Researcher: The target is a helix-turn-helix domain-containing protein from Actinomycetes.

Target sequence: MNSERLSGLGLEPVLTTSELAEYLGVHVQAIYDLRTDGRGPAGMRVGREIRYRVSDVIRWLDGIHESQAVPAFGGEA

Starting nanobody, numbered sequentially: QVQLQESGGGLVQAGGSLRLSCAASGSDVSKYPMGWYRQAPGKQREFVAISLLGETSYAGSVKGRFTISRDNAKNTVYLQMNSLEPEDTAVYYCNVFKGLRYYWGQGTQVTVSA

Modelled complex:
């Protein structure tokens, strides 16, 4: 099961908070903190839970880069 | 902990194609967002493409010409660049987003001659 096959069908993955944390390599609390601070990706309320479209996560990641200086990748000149 | 190595850059005439590769080591990156950025001399580094779970996004200037793809078995992300133009000349960097930070490769030079 791979995301290439789902993308080929036009289906977009939707993530739980714990899945988002997994795919960003952080603890779930980091996602909650980002959301509380208004600095996280857009979420959807589905019942009592929050879900994240992968496209919204991608938009958020791109927006973070635009709003921050690119991390130093070495001052190696 | 994650280390990224780009390859596949070089000199090509306008209208040509190149395929860049970015091999990751030190960690399995298949589940994390990975992307490509580029920096031309005297300019800020700019977004090119990103991939997460089969979803992709591209900068407007490369959409339709560049394609990002991944081979999770090889822990590698690719950038297929077609219909290259002189303004595509830059150092191309791959990255991965993990643990709320970006990890970057050292870059590969792409030069497109008229």
């Amino acid at each position: 099961m791979n995301s290439e096959r789902l993308s080929g069908l036009g289906l977009e993955p939707v993530l739980t908070t714990s899945e988002l944390a997994e795919y960003l390599g952080v603890h779930v609390q980091a996602i909650y903190d980002l959301r509380t601070d208004g600095r996280g990706p857009a979420g959807m309320r589905v019942g009592r839970e929050i879900r994240y479209r992968v496209s919204d996560v991608i938009r958020w990641l791109d927006g973070i880069h635009e709003s921050q200086a690119v991390p130093a990748f070495g001052g190696e000149a | 902990q994650v280390q990224l190595q780009e390859s596949g850059g070089g000199l090509v005439q306008a209208g040509g194609s190149l395929r860049l590769s970015c091999a990751a080591s030190g960690s399995d990156v298949s589940k994390y967002p990975m992307g490509w950025y580029r920096q031309a001399p005297g300019k800020q580094r700019e977004f090119v493409a990103i991939s997460l779970l089969g979803e992709t996004s591209y900068a407007g200037s490369v959409k339709g010409r560049f394609t990002i793809s991944r081979d999770n078995a090889k822990n590698t992300v690719y950038l297929q660049m077609n219909s290259l133009e002189p303004e595509d000349t830059a150092v191309y960097y791959c990255n991965v987003f993990k643990g709320l930070r970006y990890y970057w490769g050292q870059g590969t030079q792409v030069t497109v001659s008229a």

Modeller: All structures and binding outcomes here are computed predictions, not measurements.

Researcher: Is the mutation of binder Gly54 to Tyr enhancing, neutral or detrimental for predicted affinity?

Modeller: Strongly detrimental. This CDR2 glycine only grazes target Ser3, and with tyrosine the nanobody has no reliable placement on the target. The loop may need glycine's flexibility, or lack room for a ring.

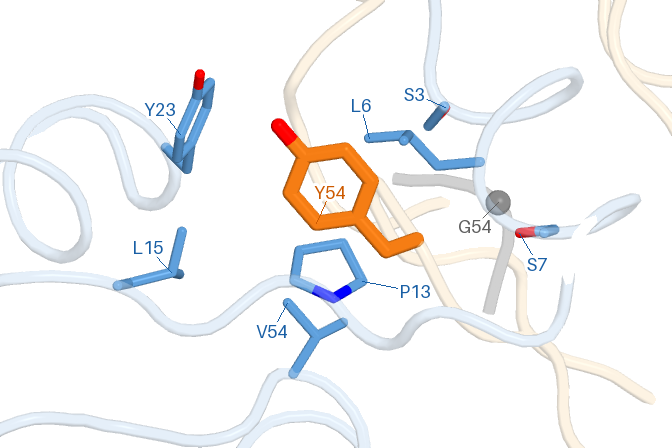
Gly54 to Tyr overlaid on the reference pose, with the old residue gray, the new one orange, and target residues including Ser3, Pro13 and Leu15 blue. In every panel, a dashed line is a polar contact in that particular model; the description keeps to bonds found in a majority of the models.

Researcher: Do Lys98 to Leu and Gly99 to Met, together in CDR3, leave binding intact?

Modeller: No, predicted binding is badly impaired. In the reference, binder Lys98 brushes target Leu24, while Gly99 forms a backbone-to-backbone hydrogen bond with it. The variant gives no dependable complex. Disturbing that close backbone approach is a plausible cause, but the two mutations aren't separated here.

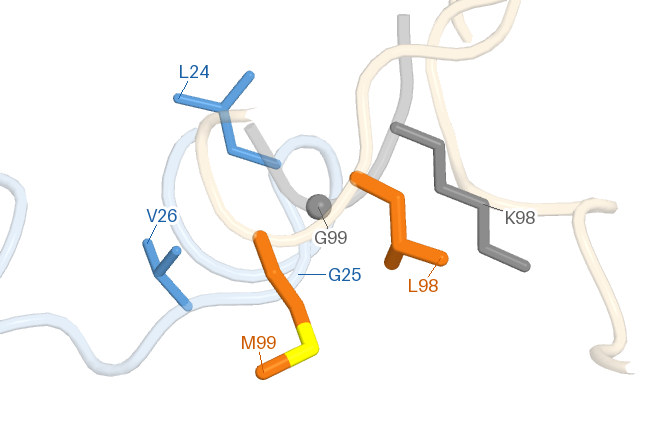
Lys98 to Leu and Gly99 to Met, beside target Leu24, Gly25 and Val26.

Researcher: Does Leu52 to His in CDR2 favour or disfavour binding?

Modeller: It heavily disfavours binding in the prediction. Leucine rests against the target's helical Val54, Val57 and Ile58, whereas the variant's placement is uncertain. A polar imidazole probably suits this hydrocarbon surface poorly.

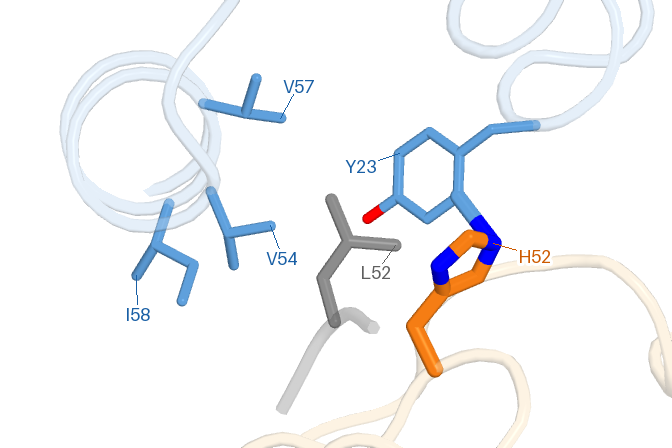
Leu52 to His, with target Tyr23, Val54, Val57 and Ile58.

Researcher: I'm deciding whether to order the Gly99 to His variant. Should it bind better or worse than the reference?

Modeller: Much worse; predicted binding drops sharply. The reference's backbone hydrogen bond to target Leu24 gives way to an unresolved binding mode. Binder Lys98 is unchanged this time, so replacing the glycine is enough to do harm.

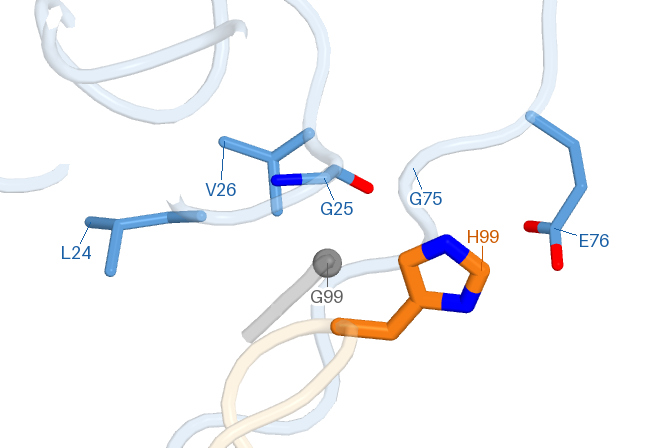
Gly99 to His, near target Leu24, Gly25 and Val26.

Researcher: Where does Tyr102 to Val in CDR3 stand relative to the reference?

Modeller: Behind it in predicted binding. Tyrosine hydrogen-bonds to the backbone of target Leu61, and with valine no trustworthy arrangement emerges. The short side chain may be unable to reach that helix.

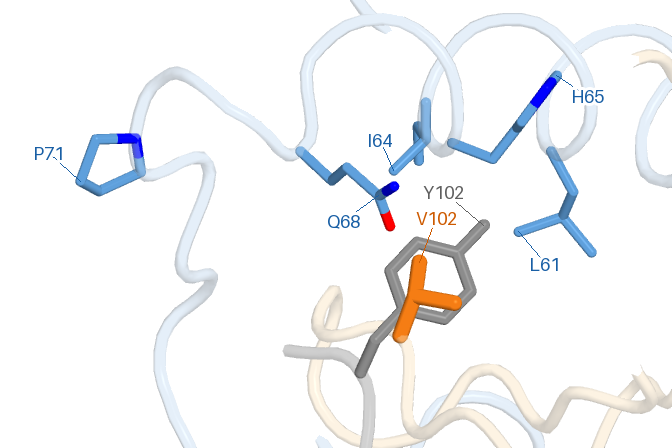
Tyr102 to Val, with target Leu61, Ile64 and His65.

Researcher: How would you classify the effect of Phe97 to Arg, also in CDR3?

Modeller: Severely detrimental to modelled affinity. Phenylalanine lies against target Leu24, Trp60 and Leu61, and the arginine variant cannot be placed with confidence. Burying a charge among those nonpolar side chains is probably costly.

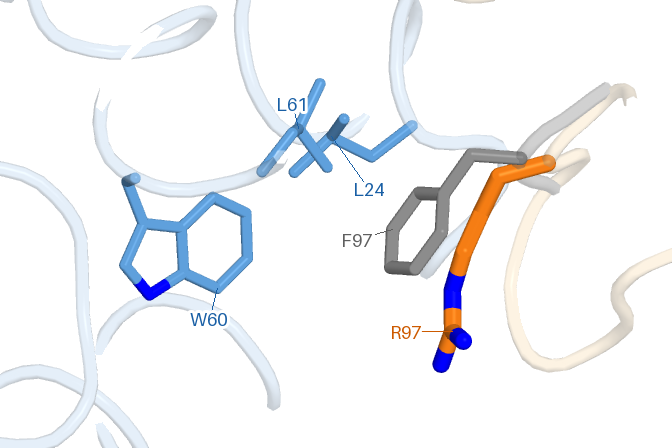
Phe97 to Arg overlaid on the reference pose, with target Leu24, Trp60 and Leu61.

Researcher: Does Glu55 to Leu in CDR2 leave binding intact?

Modeller: Yes, predicted binding is essentially untouched. Both side chains contact target Pro13 and Val54, which suggests the charge is dispensable. With no clear gain, the reference keeps glutamate.

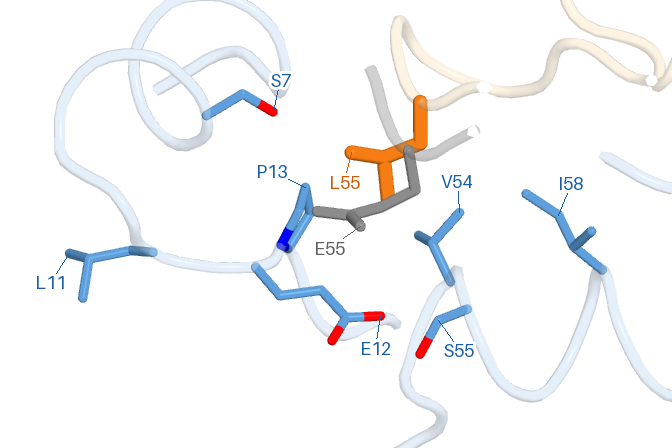
Glu55 to Leu, near target Pro13, Val54 and Ile58.

Researcher: Is binding favoured or disfavoured by Phe97 to His?

Modeller: Disfavoured, according to the prediction. Histidine keeps a flat ring, yet yields no convincing complex to replace phenylalanine's packing against target Leu24, Trp60 and Leu61. The site seems to need hydrophobicity as well as shape.

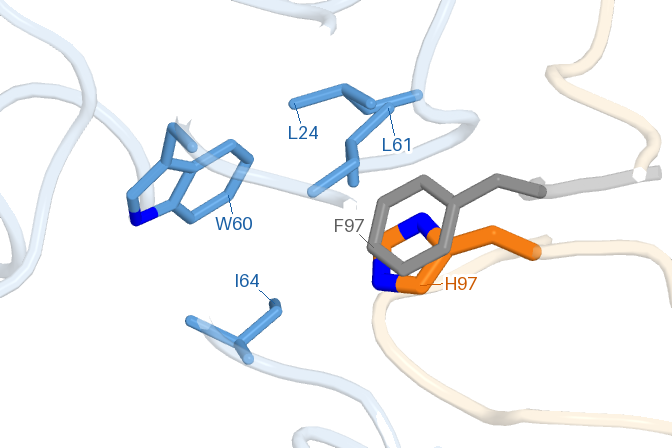
Phe97 to His, with target Leu24, Trp60, Leu61 and Ile64.

Researcher: Suppose I order Glu55 to Leu combined with Ser57 to Leu. Better or worse than the reference?

Modeller: Worse; expected binding drops. Binder Ser57 only skims target Ile58, while leucine packs against it. Binder Leu55 keeps target Pro13 and Val54 and adds Glu12, and framework Arg45 meets target His65. Since Glu55 to Leu alone is neutral, the loss points to Ser57 to Leu, at least in this pairing. The added contacts don't explain it.

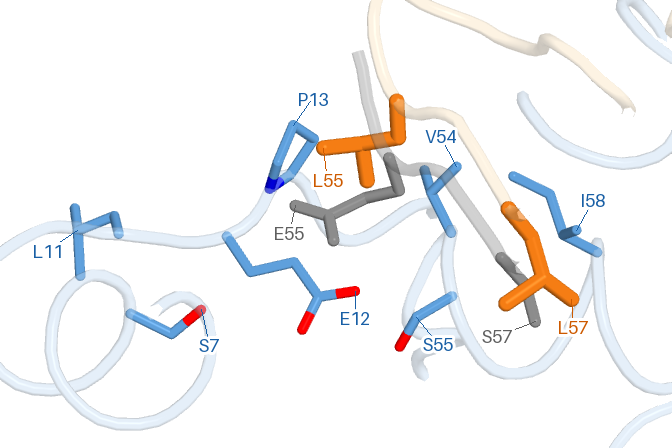
Glu55 to Leu and Ser57 to Leu, with target Glu12, Pro13, Val54 and Ile58.

Researcher: Where does a variant with Glu55 to Val and Tyr102 to Phe stand?

Modeller: Ahead in predicted binding, and it becomes the reference. Binder Val55 retains target Pro13 and Val54 and adds Ile58. Binder Phe102 gives up tyrosine's hydrogen bond and instead lies against target Leu61, Ile64, His65 and Phe73. Removing polar groups may let both positions settle onto largely nonpolar surfaces, though neither mutation can be credited alone.

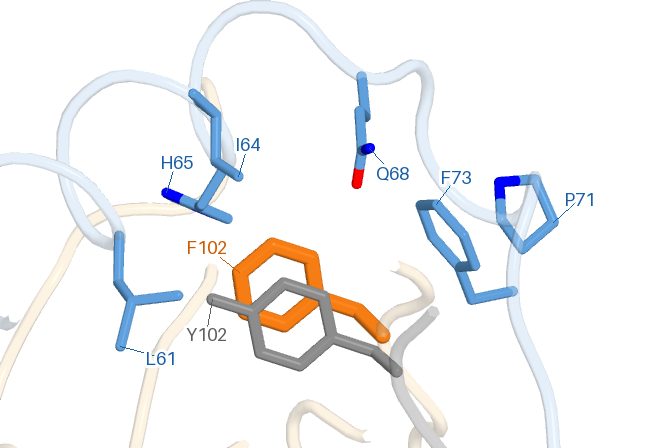
Tyr102 to Phe, with target Leu61, Ile64, His65 and Phe73.

Researcher: On this new reference, is Gly99 to His enhancing, neutral or detrimental?

Modeller: Highly detrimental to predicted affinity. Histidine preserves the backbone hydrogen bond to target Leu24, and also touches Gly25 and hydrogen-bonds to its backbone. Those contacts don't account for the loss. Perhaps a side chain strains this loop, which would fit every variant replacing Gly99.

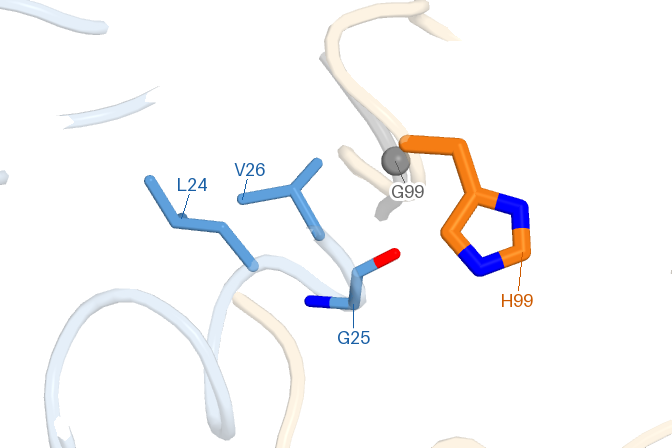
Gly99 to His, beside target Leu24, Gly25 and Val26.

Researcher: Does binding stay intact with Pro33 to Arg in CDR1?

Modeller: No, it is predicted to suffer greatly. Proline sits against target Leu24 and Leu61, and arginine leaves the complex poorly defined. A long, charged side chain probably fits badly between those leucines.

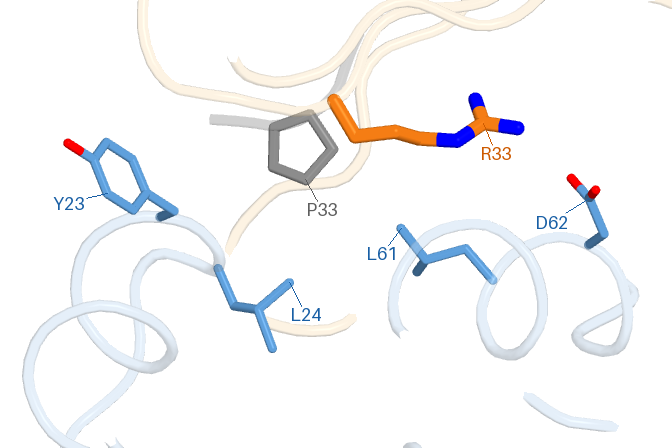
Pro33 to Arg, with target Tyr23, Leu24, Leu61 and Asp62.

Researcher: Would Leu52 to Trp favour or disfavour binding?

Modeller: It favours modelled binding, and joins Val55 and Phe102 in the reference. Leucine contacts target Val54, Val57 and Ile58. Tryptophan loses Ile58, keeps both valines and extends to Leu15, Leu20, Tyr23 and Leu24. Binder Leu100 also picks up target Leu34. The broad, mostly nonpolar indole appears to fill a hydrophobic hollow for which histidine is too small and polar.

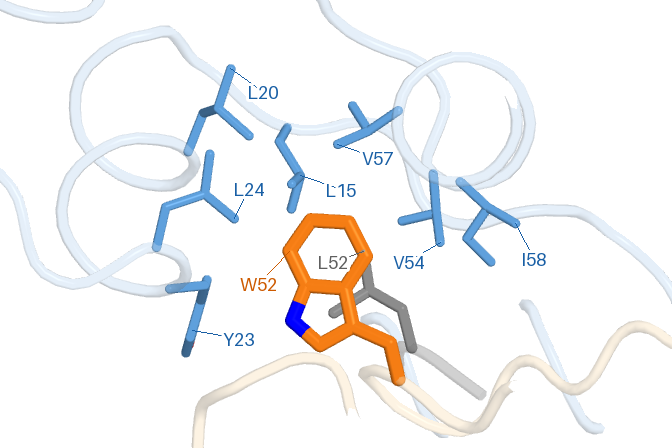
Leu52 to Trp, with target Leu15, Leu20, Tyr23, Leu24, Val54 and Val57.

Researcher: Before I order Phe97 to Trp, should it bind better or worse than that reference?

Modeller: Far worse; computed binding falls steeply. Phenylalanine now contacts target Leu24, Trp60, Leu61 and Ile64, while tryptophan produces no credible placement. Taken with arginine and histidine, this suggests a site that restricts both size and polarity.

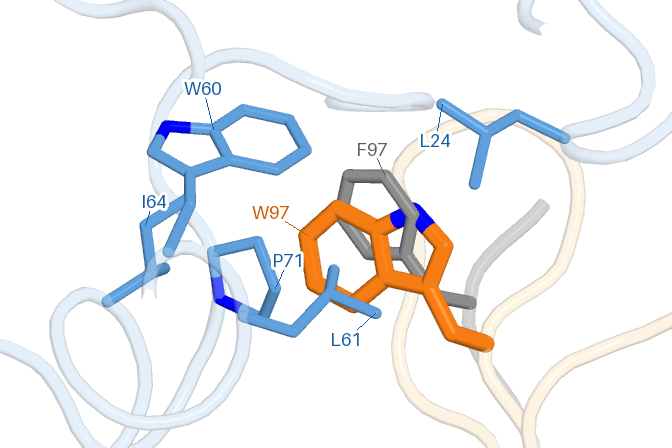
Phe97 to Trp, beside target Leu24, Trp60, Leu61 and Ile64.

Researcher: How does Pro33 to Gly compare with the reference?

Modeller: It falls behind in predicted binding. Proline's contacts with target Leu24 and Leu61 disappear, and glycine makes no lasting ones. Binder Trp52 exchanges target Leu20 for Ile58, and binder Phe97 loses target Ile64. Proline's compact, rigid ring may both fill space and help seat its neighbours.

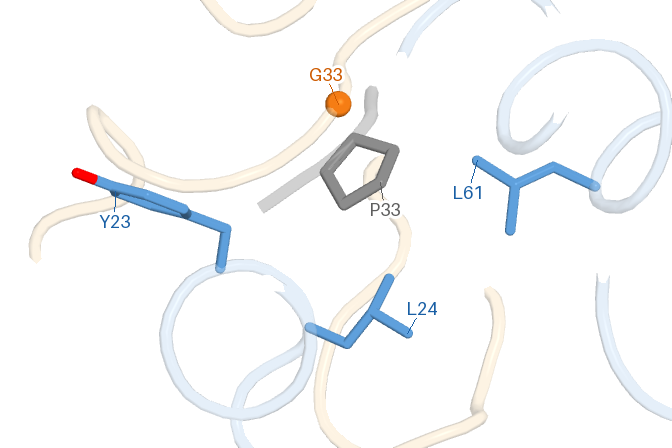
Pro33 to Gly, with target Tyr23, Leu24 and Leu61.

Researcher: How would you classify Tyr32 to Trp in CDR1?

Modeller: Very detrimental to expected affinity. Either ring contacts target Tyr23, Leu24 and Gly25, so the local contacts offer no explanation. Binder Trp52 again trades target Leu20 for Ile58, hinting that the larger ring shifts the fit nearby.

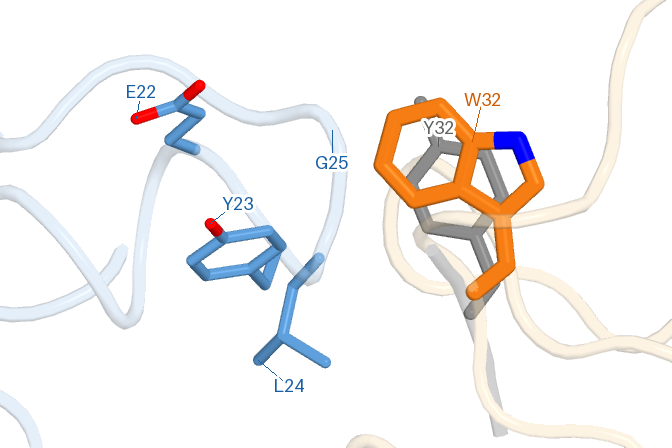
Tyr32 to Trp, with target Glu22, Tyr23, Leu24 and Gly25.

Researcher: Which design is best overall?

Modeller: The one carrying Leu52 to Trp, Glu55 to Val and Tyr102 to Phe. It is predicted to bind far better than the starting nanobody, with a confidently modelled interface.

Its sequence is: QVQLQESGGGLVQAGGSLRLSCAASGSDVSKYPMGWYRQAPGKQREFVAISWLGVTSYAGSVKGRFTISRDNAKNTVYLQMNSLEPEDTAVYYCNVFKGLRFYWGQGTQVTVSA

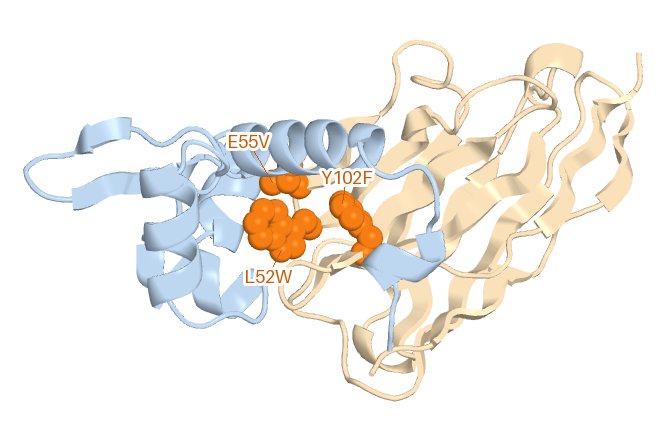
The final complex, with the target pale blue, the binder pale orange, and the mutated Trp52, Val55 and Phe102 side chains as orange spheres.

Researcher: What does this target want from a binder?

Modeller: The predictions favour hydrophobic side chains sized to its helical surface. On the binder, that means a large indole at 52, reaching target Leu20, with proline at 33 and phenylalanine at 97, both against target Leu24 and Leu61. Binder Val55 and Phe102 are favoured as a pair.

Around that core, they favour keeping binder Tyr32, Gly54, Ser57 and Gly99, the last with its backbone hydrogen bond to target Leu24. Binder Lys31 also forms a salt bridge with target Glu22, and framework Tyr37, Arg45, Phe47 and Trp104 cover target Asp62 and His65, though no variant tests those positions.

The predictions argue against charged or polar replacements at 33, 52 and 97, shrinking 33 or 102, bulky substitutes for Gly54 or Gly99, and tryptophan at 32 or 97. Extra contacts alone are no reason to expect stronger binding.